Interviewer: The target is the biopolymer transporter ExbD from Gammaproteobacteria: MTSSFVRESGVEVNRPTAAHAVSQKQAGIFVAITAANDIYIDKRQVDVERVQATLEHLLLDQPDASLVIQADEHAFNGTVVKVMDAAKGAGVKNIALAAEKP

The starting nanobody, numbered sequentially along its chain: QVQLVESGGGLVQAGDSLRLSCAASGRSLRFYDLGWFRQAPGKERERVASISAGGGSTDYADSVKGRFTISRDNAKRTLYLQMNTLKPEDTAVYYCAAEDRIGKLYWGQGTQVTVSS

The two are predicted to dock like this:
């Protein structure tokens, strides 16, 4: 699901499935953490307190999705840990961490 | 930051096939959603096809479904567009685009595709 590409084309995208059906196989969920410790999910900034709920919602569509955390090497370890904890609390089964600036 | 360069455009006849490539440098493509866009003279740039970072989700404009196929090879840092059964209305400059996980867009310079009857 590539919401910004769809939004950039001028087509209103308020399908949770965003053209959608071809992506029925497991797709990874990406969480990005910037050097400023901002957290992004689906290309949108998410408060840390909302991360678990946001991931729970995404898992409704993709119950077995893996999570990849792309974290800037200068992000606080505490922020990364909070995101990992939120993902576990949401029911994500597989979490991978990449130290790569978003 | 990622840099993108398209290649493979050219002049072909209606009904022919053509394969576009987009070479990326500067960054691995694993975290980018990728797409092809096109712009014909006097028209707005439109989305042709997109493919998610995980590769599990593709999407196509209605005008190209069944004829065009988007694919990515992260190991080669390359995005492809296979264009079959080309029509004169496919004539346009084709652009490669990448979107990072925070929503920033990066564009190539474009490659011309011209389909004559």

Designer: Every structure and change in binding here comes from prediction, not measurement.

Interviewer: What verdict would you give F31S, L34F and S57G together for binding the target?

Designer: Very unfavourable; predicted binding falls sharply, so the starting design remains the incumbent. The binder's Phe31, in CDR1, rests against the target's Phe30, Val68, Gln70, Ala98 and Glu100, while its Leu34 and Ser57 make little or no contact. The variant has no reliable pose. Losing the ring is a plausible cause, but three mutations share the blame.

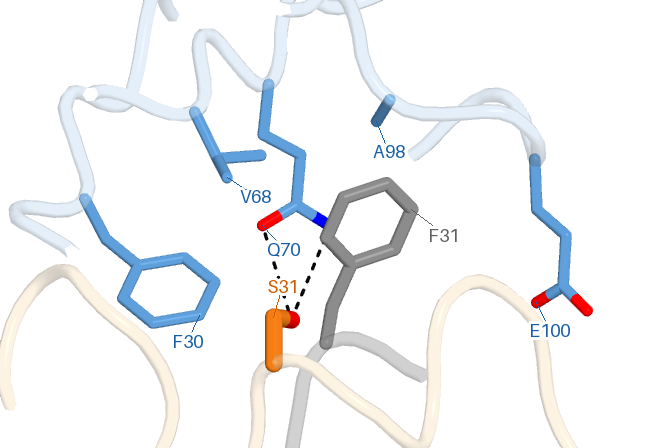
F31S beside the target's Phe30, Val68 and Gln70, with the old side chain gray, the new one orange and target residues blue. The close-ups each come from a single predicted structure, whose polar contacts are dashed; the text follows the consensus of the predictions, so the two can differ.

Interviewer: Is the R30Y variant a weaker or stronger partner?

Designer: Stronger, the prediction says, and it becomes the incumbent. In CDR1, Arg30 only grazes the target's Phe30, Val68 and Ala98. Tyrosine settles against Phe30 as the pose shifts. An aromatic ring probably suits this nonpolar patch better than a flexible, charged chain.

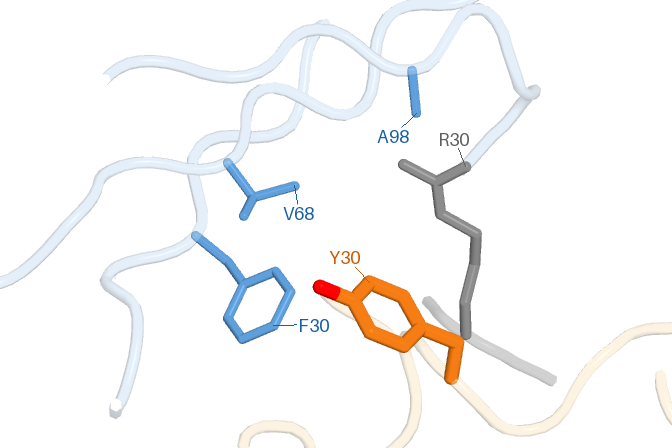
R30Y with the target's Phe30, Val68 and Ala98.

Interviewer: How does Y30K look for binding?

Designer: Very poor; modelled binding deteriorates steeply. Lysine removes the ring that lies against the target's Phe30, and no convincing pose emerges. Like arginine, it seems ill suited here, so Tyr30 stays.

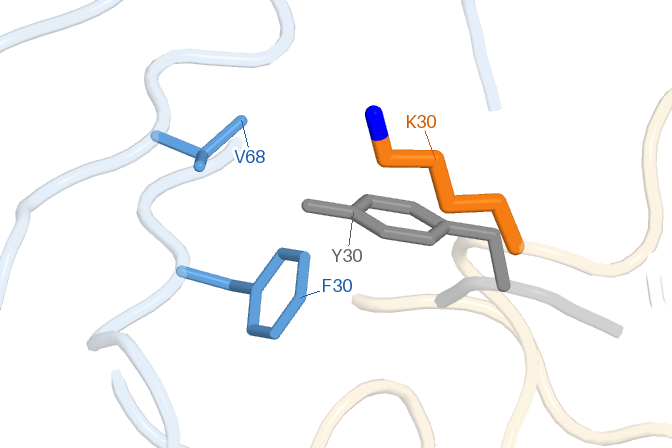
Y30K with the target's Phe30 and Val68.

Interviewer: Your verdict on D100N, in CDR3?

Designer: Favourable; predicted binding goes up, and we carry it forward. Asp100 only brushes the target's Lys43, and asparagine brushes Lys43 and Pro102. The pose shifts, bringing the binder's Arg27 against the target's Glu100 and its Ile102 against Pro102. Removing the charge may help indirectly, since the residue's own contacts explain little.

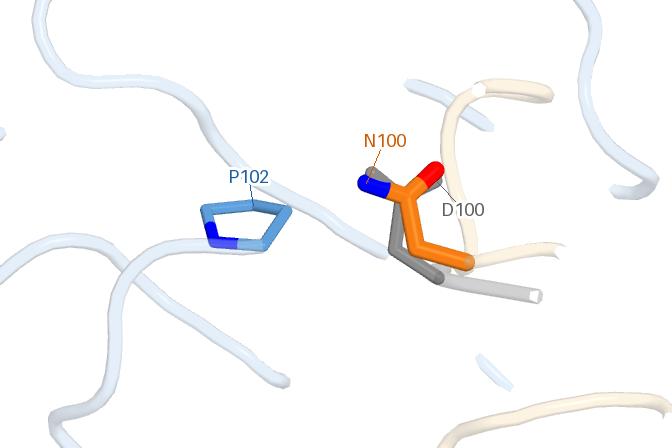
D100N with the target's Pro102.

Interviewer: Does R101K make a weaker or stronger partner?

Designer: Much weaker, by prediction, so Arg101 stays in CDR3. It lies against the target's Phe30 and Lys43, despite sharing the latter's charge. Lysine keeps only Phe30. In the shifted pose, the binder's Ser50 reaches the target's Phe5, but its Phe31 loses Val68 and its Ile102 loses Pro102. Arginine's flat guanidinium group may offer packing that lysine cannot.

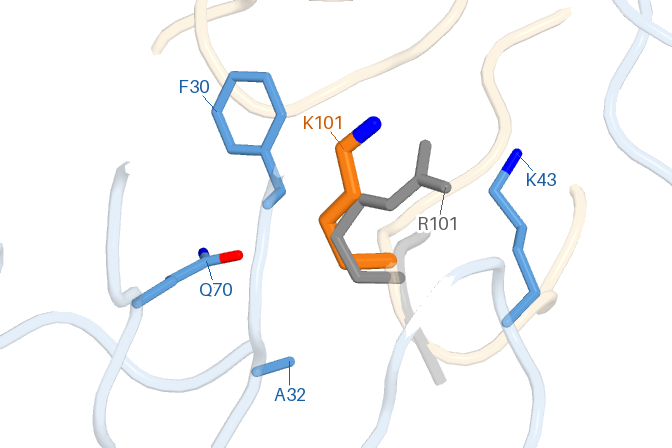
R101K with the target's Phe30, Lys43 and Gln70.

Interviewer: How do S52F, G54T and S57P look together in CDR2?

Designer: Promising: computed binding improves, giving a new incumbent. The old residues make only glancing contacts. Now Phe52 covers the target's Phe5 and Val6, Thr54 meets its Gly28 and Phe30, and Pro57 has no steady partner. As the pose shifts, the binder's Tyr30 hydrogen-bonds to the target's Lys25 backbone, and its Arg47 reaches Phe5, though near the like-charged Arg7. Larger side chains probably bury more surface, but no single mutation can take the credit.

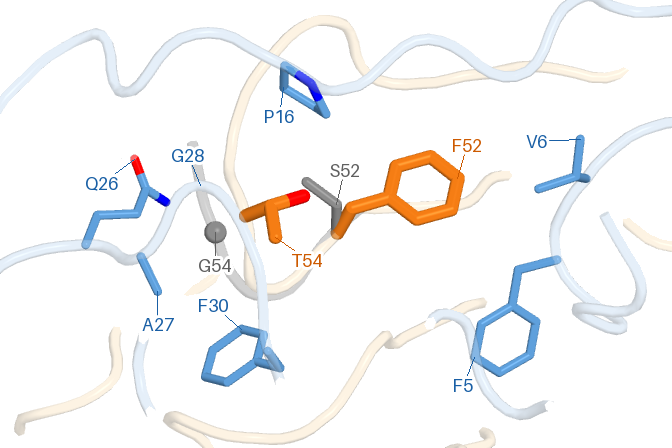
G54T and S52F, with the old binder laid onto the new pose, by the target's Phe5, Val6, Gly28 and Phe30.

Interviewer: What is the verdict on D33N, R101K and I102V combined?

Designer: Strongly unfavourable; predicted binding drops and we keep the incumbent. The binder's Asp33 touches the target's Phe5 and forms a salt bridge with Lys43, which neutral asparagine cannot do. Valine shortens the binder's Ile102, which rests on the target's Tyr40 and Pro102. No dependable pose remains. R101K already hurts alone, so the other two cannot be judged separately.

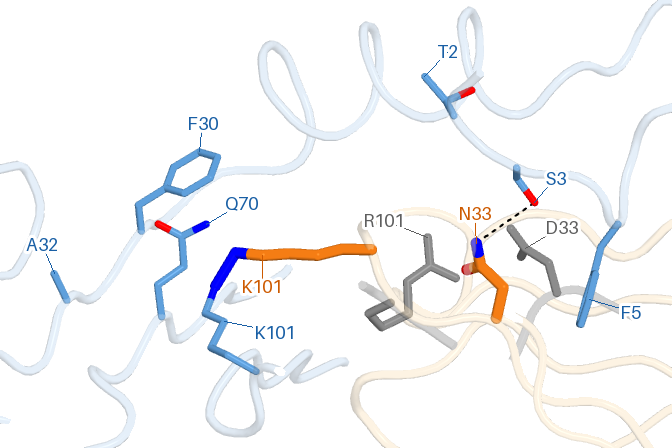
R101K and D33N with the target's Phe5, Phe30 and Gln70.

Interviewer: Is the L105D variant weaker or stronger?

Designer: Apparently neither, in the model, so the incumbent stands. Leu105 in CDR3 leans on the target's Ser4 and Phe5, which aspartate scarcely reaches. That packing seems dispensable, perhaps because several other binder residues surround Phe5.

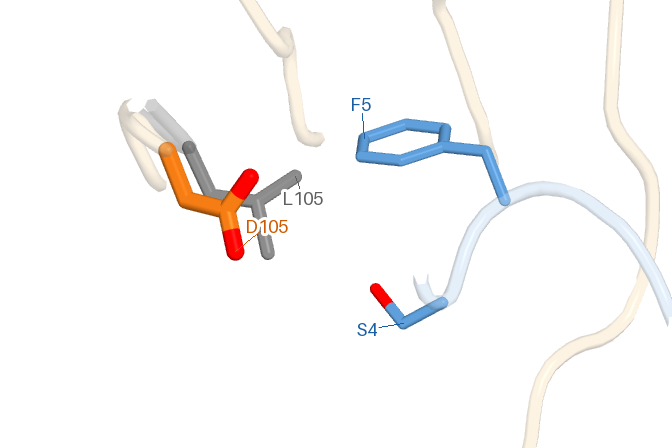
L105D with the target's Ser4 and Phe5.

Interviewer: How does S50R look?

Designer: Unremarkable, with predicted binding about unchanged, and it is not adopted. Ser50 in CDR2 touches the target's Phe5 and hydrogen-bonds to its backbone. Arginine finds no lasting contact, and the binder's Arg47 and Phe52 lose Phe5 too. Arg47 also leaves the target's Arg7, so reduced repulsion might offset those losses.

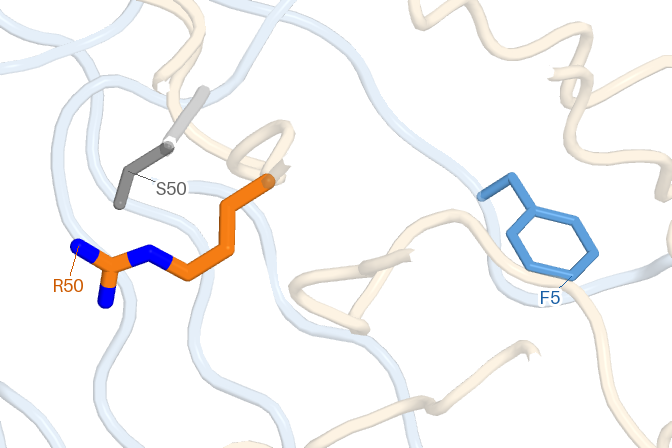
S50R with the target's Phe5.

Interviewer: What verdict does G55S get?

Designer: Very unfavourable; modelled binding goes far down, so Gly55 stays in CDR2. It skims the target's Pro16 and Gln26, while serine has no steady contact. The binder's Asp62 gains a salt bridge to the target's Arg7, but its Tyr30 loses Lys25 and Phe30, and its Arg27 no longer packs against Glu100. Glycine may permit a loop shape that a side chain disrupts.

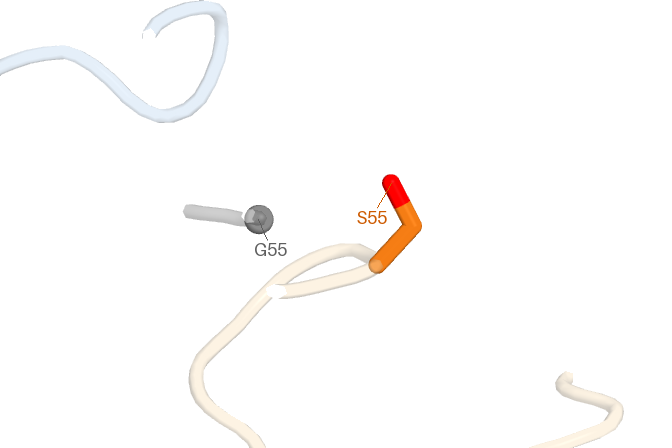
G55S, with the old binder laid onto the new pose and no target residue close enough to draw.

Interviewer: Is E99P a weaker or stronger partner?

Designer: Far weaker, it appears from the prediction, and it is dropped. Glu99 in CDR3 hydrogen-bonds to the target's Ser3, lies against Phe5 and Lys43, and forms a salt bridge with that lysine. With proline there is no credible pose. It removes the charge and constrains the backbone, and either could matter.

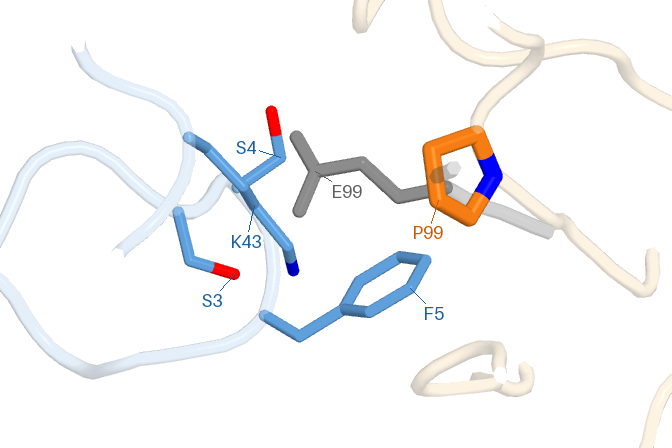
E99P, laid onto the earlier design's pose, with the target's Ser3, Phe5 and Lys43.

Interviewer: How does N100R look for binding?

Designer: Very poor; computed binding deteriorates badly, so Asn100 stays. Asparagine lightly touches the target's Lys43 and Pro102, whereas the arginine variant finds no settled pose. A bulky positive group near Lys43 may crowd or repel it. Of the three residues tried here, the neutral one fares best.

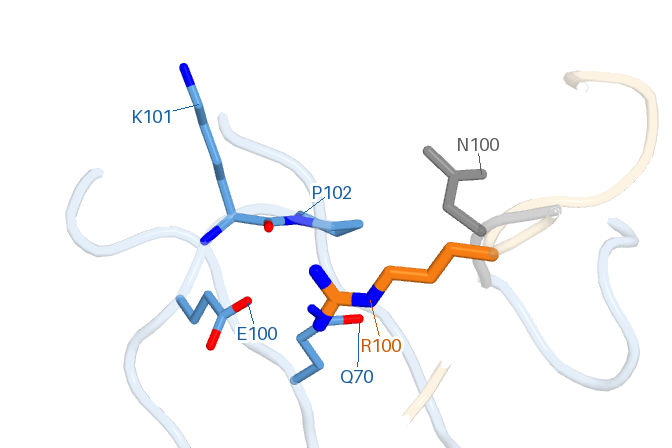
N100R, laid onto the earlier design's pose, with the target's Glu100, Lys101 and Pro102.

Interviewer: Your verdict on Y30W, A53Q and D59E together?

Designer: Strongly unfavourable; predicted binding plunges, and the incumbent holds. Trp30 loses tyrosine's contacts with the target's Lys25 and Phe30. In CDR2, Gln53 keeps Phe30 but loses alanine's backbone hydrogen bond to Gln26, and Glu59 trades a salt bridge with Arg7 for a faint touch on Gln24. The pose shifts, and the binder's Phe31 leaves the target's Val68, despite new contacts with the target's Met1 and Ser4. Extra bulk may be responsible, but this round isolates nothing.

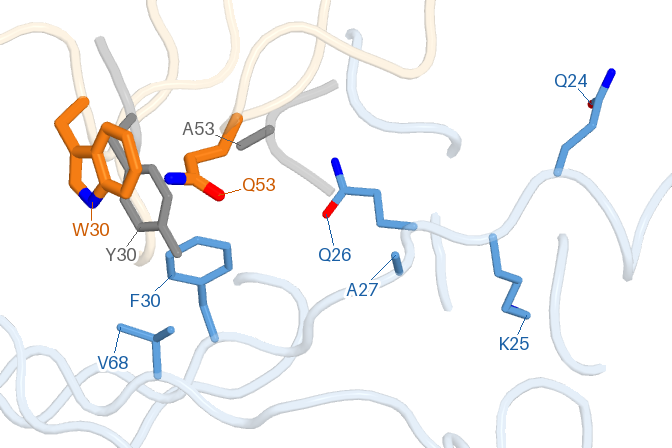
Y30W and A53Q with the target's Lys25, Gln26 and Phe30.

Interviewer: Is the G55I variant weaker or stronger?

Designer: Much weaker, the model suggests, so glycine remains. Isoleucine only grazes the target's Gln26, and the pose moves. The binder's Tyr30 and Arg27 lose the same contacts as with serine. When a small polar residue and a larger nonpolar one both do this, glycine's backbone freedom is the likely explanation.

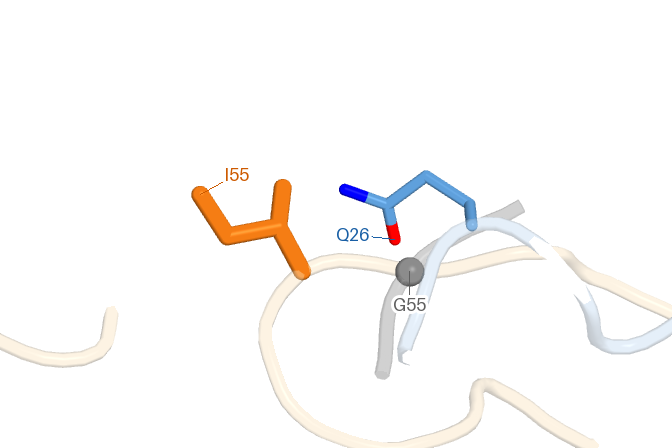
G55I, with the old binder laid onto the new pose, beside the target's Gln26.

Interviewer: How does D59E look alone?

Designer: Unremarkable; predicted binding is flat, and we retain Asp59. Glutamate loses the salt bridge to the target's Arg7, and the binder's Arg47 and Ser50 lose contacts with Phe5, though Arg47 also escapes Arg7's like charge. The bridge seems optional, which points to Y30W, A53Q or the combination for the earlier drop.

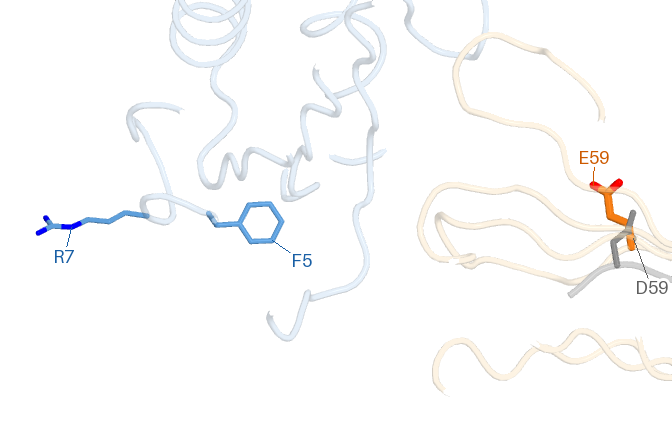
D59E with the target's Phe5 and Arg7.

Interviewer: What verdict would you give F31L?

Designer: Very unfavourable; expected binding falls a long way, so Phe31 stays. Leucine still reaches the target's Phe30, Gln70 and Glu100, but not Val68 or Ala98. The binder's Ser28 gains hydrogen bonds to Glu100, while its Tyr30 and Ala53 lose theirs to the target's Lys25 and Gln26. Being hydrophobic seems insufficient without the ring's breadth.

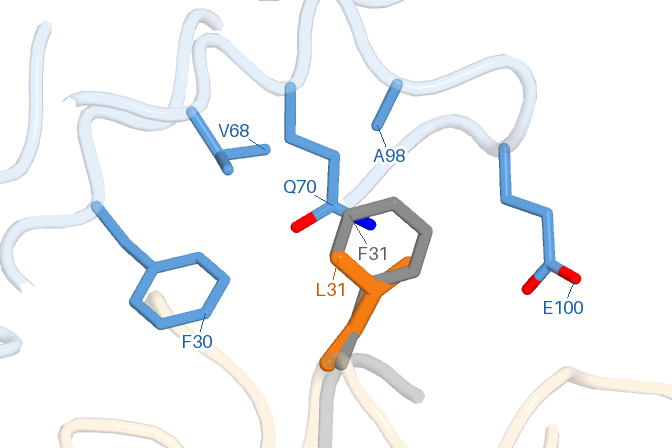
F31L with the target's Phe30, Val68, Gln70, Ala98 and Glu100.

Interviewer: Does F31Q make a weaker or stronger partner?

Designer: Far weaker, as predicted here, and it is set aside. Glutamine hydrogen-bonds to the target's Gln70 but gives up the ring's other partners. The binder's Ser28 again gains hydrogen bonds as Tyr30 and Ala53 lose theirs. Polar contacts apparently cannot replace aromatic packing on these strands.

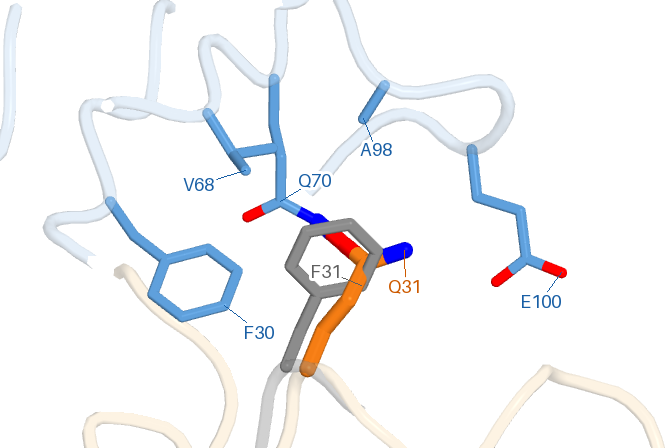
F31Q with the target's Phe30, Val68, Gln70, Ala98 and Glu100.

Interviewer: How does T54Q look for binding?

Designer: Poor; modelled binding deteriorates, and Thr54 stays. Glutamine keeps threonine's contacts with the target's Gly28 and Phe30 and adds a hydrogen bond to the Gly28 backbone. However, the binder's Tyr30 and Ala53 lose their bonds to the target's Lys25 and Gln26. The longer side chain may unsettle that neighbouring loop.

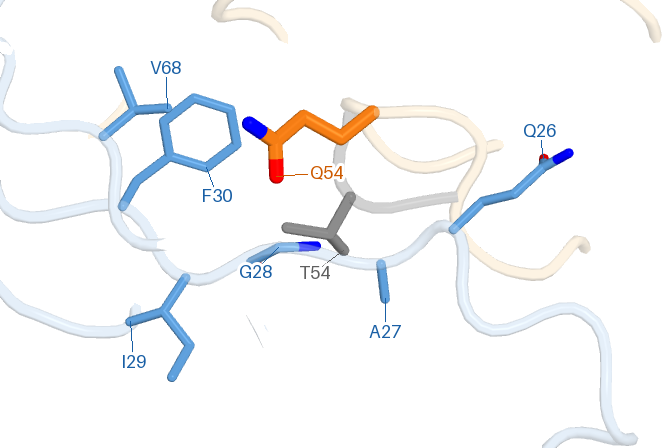
T54Q with the target's Gln26, Gly28 and Phe30.

Interviewer: Which design comes out best overall?

Designer: The one carrying R30Y, S52F, G54T, S57P and D100N. It has a confidently modelled interface and is predicted to bind far better than the start: QVQLVESGGGLVQAGDSLRLSCAASGRSLYFYDLGWFRQAPGKERERVASIFATGGPTDYADSVKGRFTISRDNAKRTLYLQMNTLKPEDTAVYYCAAENRIGKLYWGQGTQVTVSS

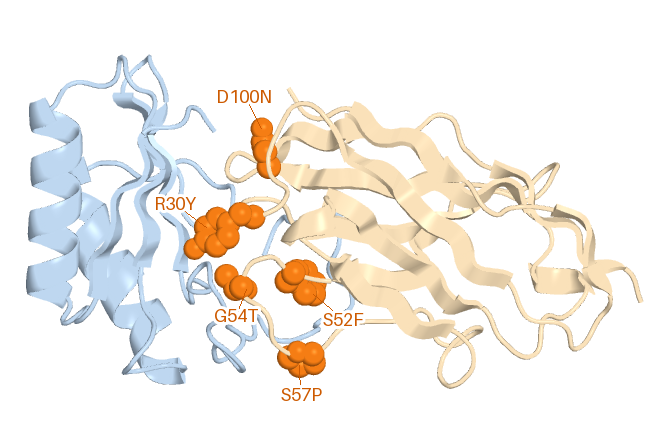
The whole final complex, with the target pale blue, the binder pale orange and side chains that differ from the start as orange spheres.

Interviewer: What does this target want from a binder?

Designer: The predictions favour covering two of its phenylalanines. Around the target's Phe30, the binder does best with aromatic Tyr30 and Phe31, arginine at 101 and compact threonine at 54. The target's Phe5 is met by the binder's Phe52, Phe37 and their neighbours, although Leu105 and Ser50 look replaceable.

The favoured design also pairs its acidic Asp33 and Glu99 with the target's Lys43, and its Arg27 with Glu100, whereas its Asp59 salt bridge seems optional. Glycine suits binder position 55, and neutral asparagine suits 100.

The predictions argue against lysine at binder positions 30 or 101, arginine at 100, proline at 99, a side chain at 55 and losing the ring at 31. They also discourage gaining a hydrogen bond at the expense of the contacts with the target's Lys25 and Gln26 backbone.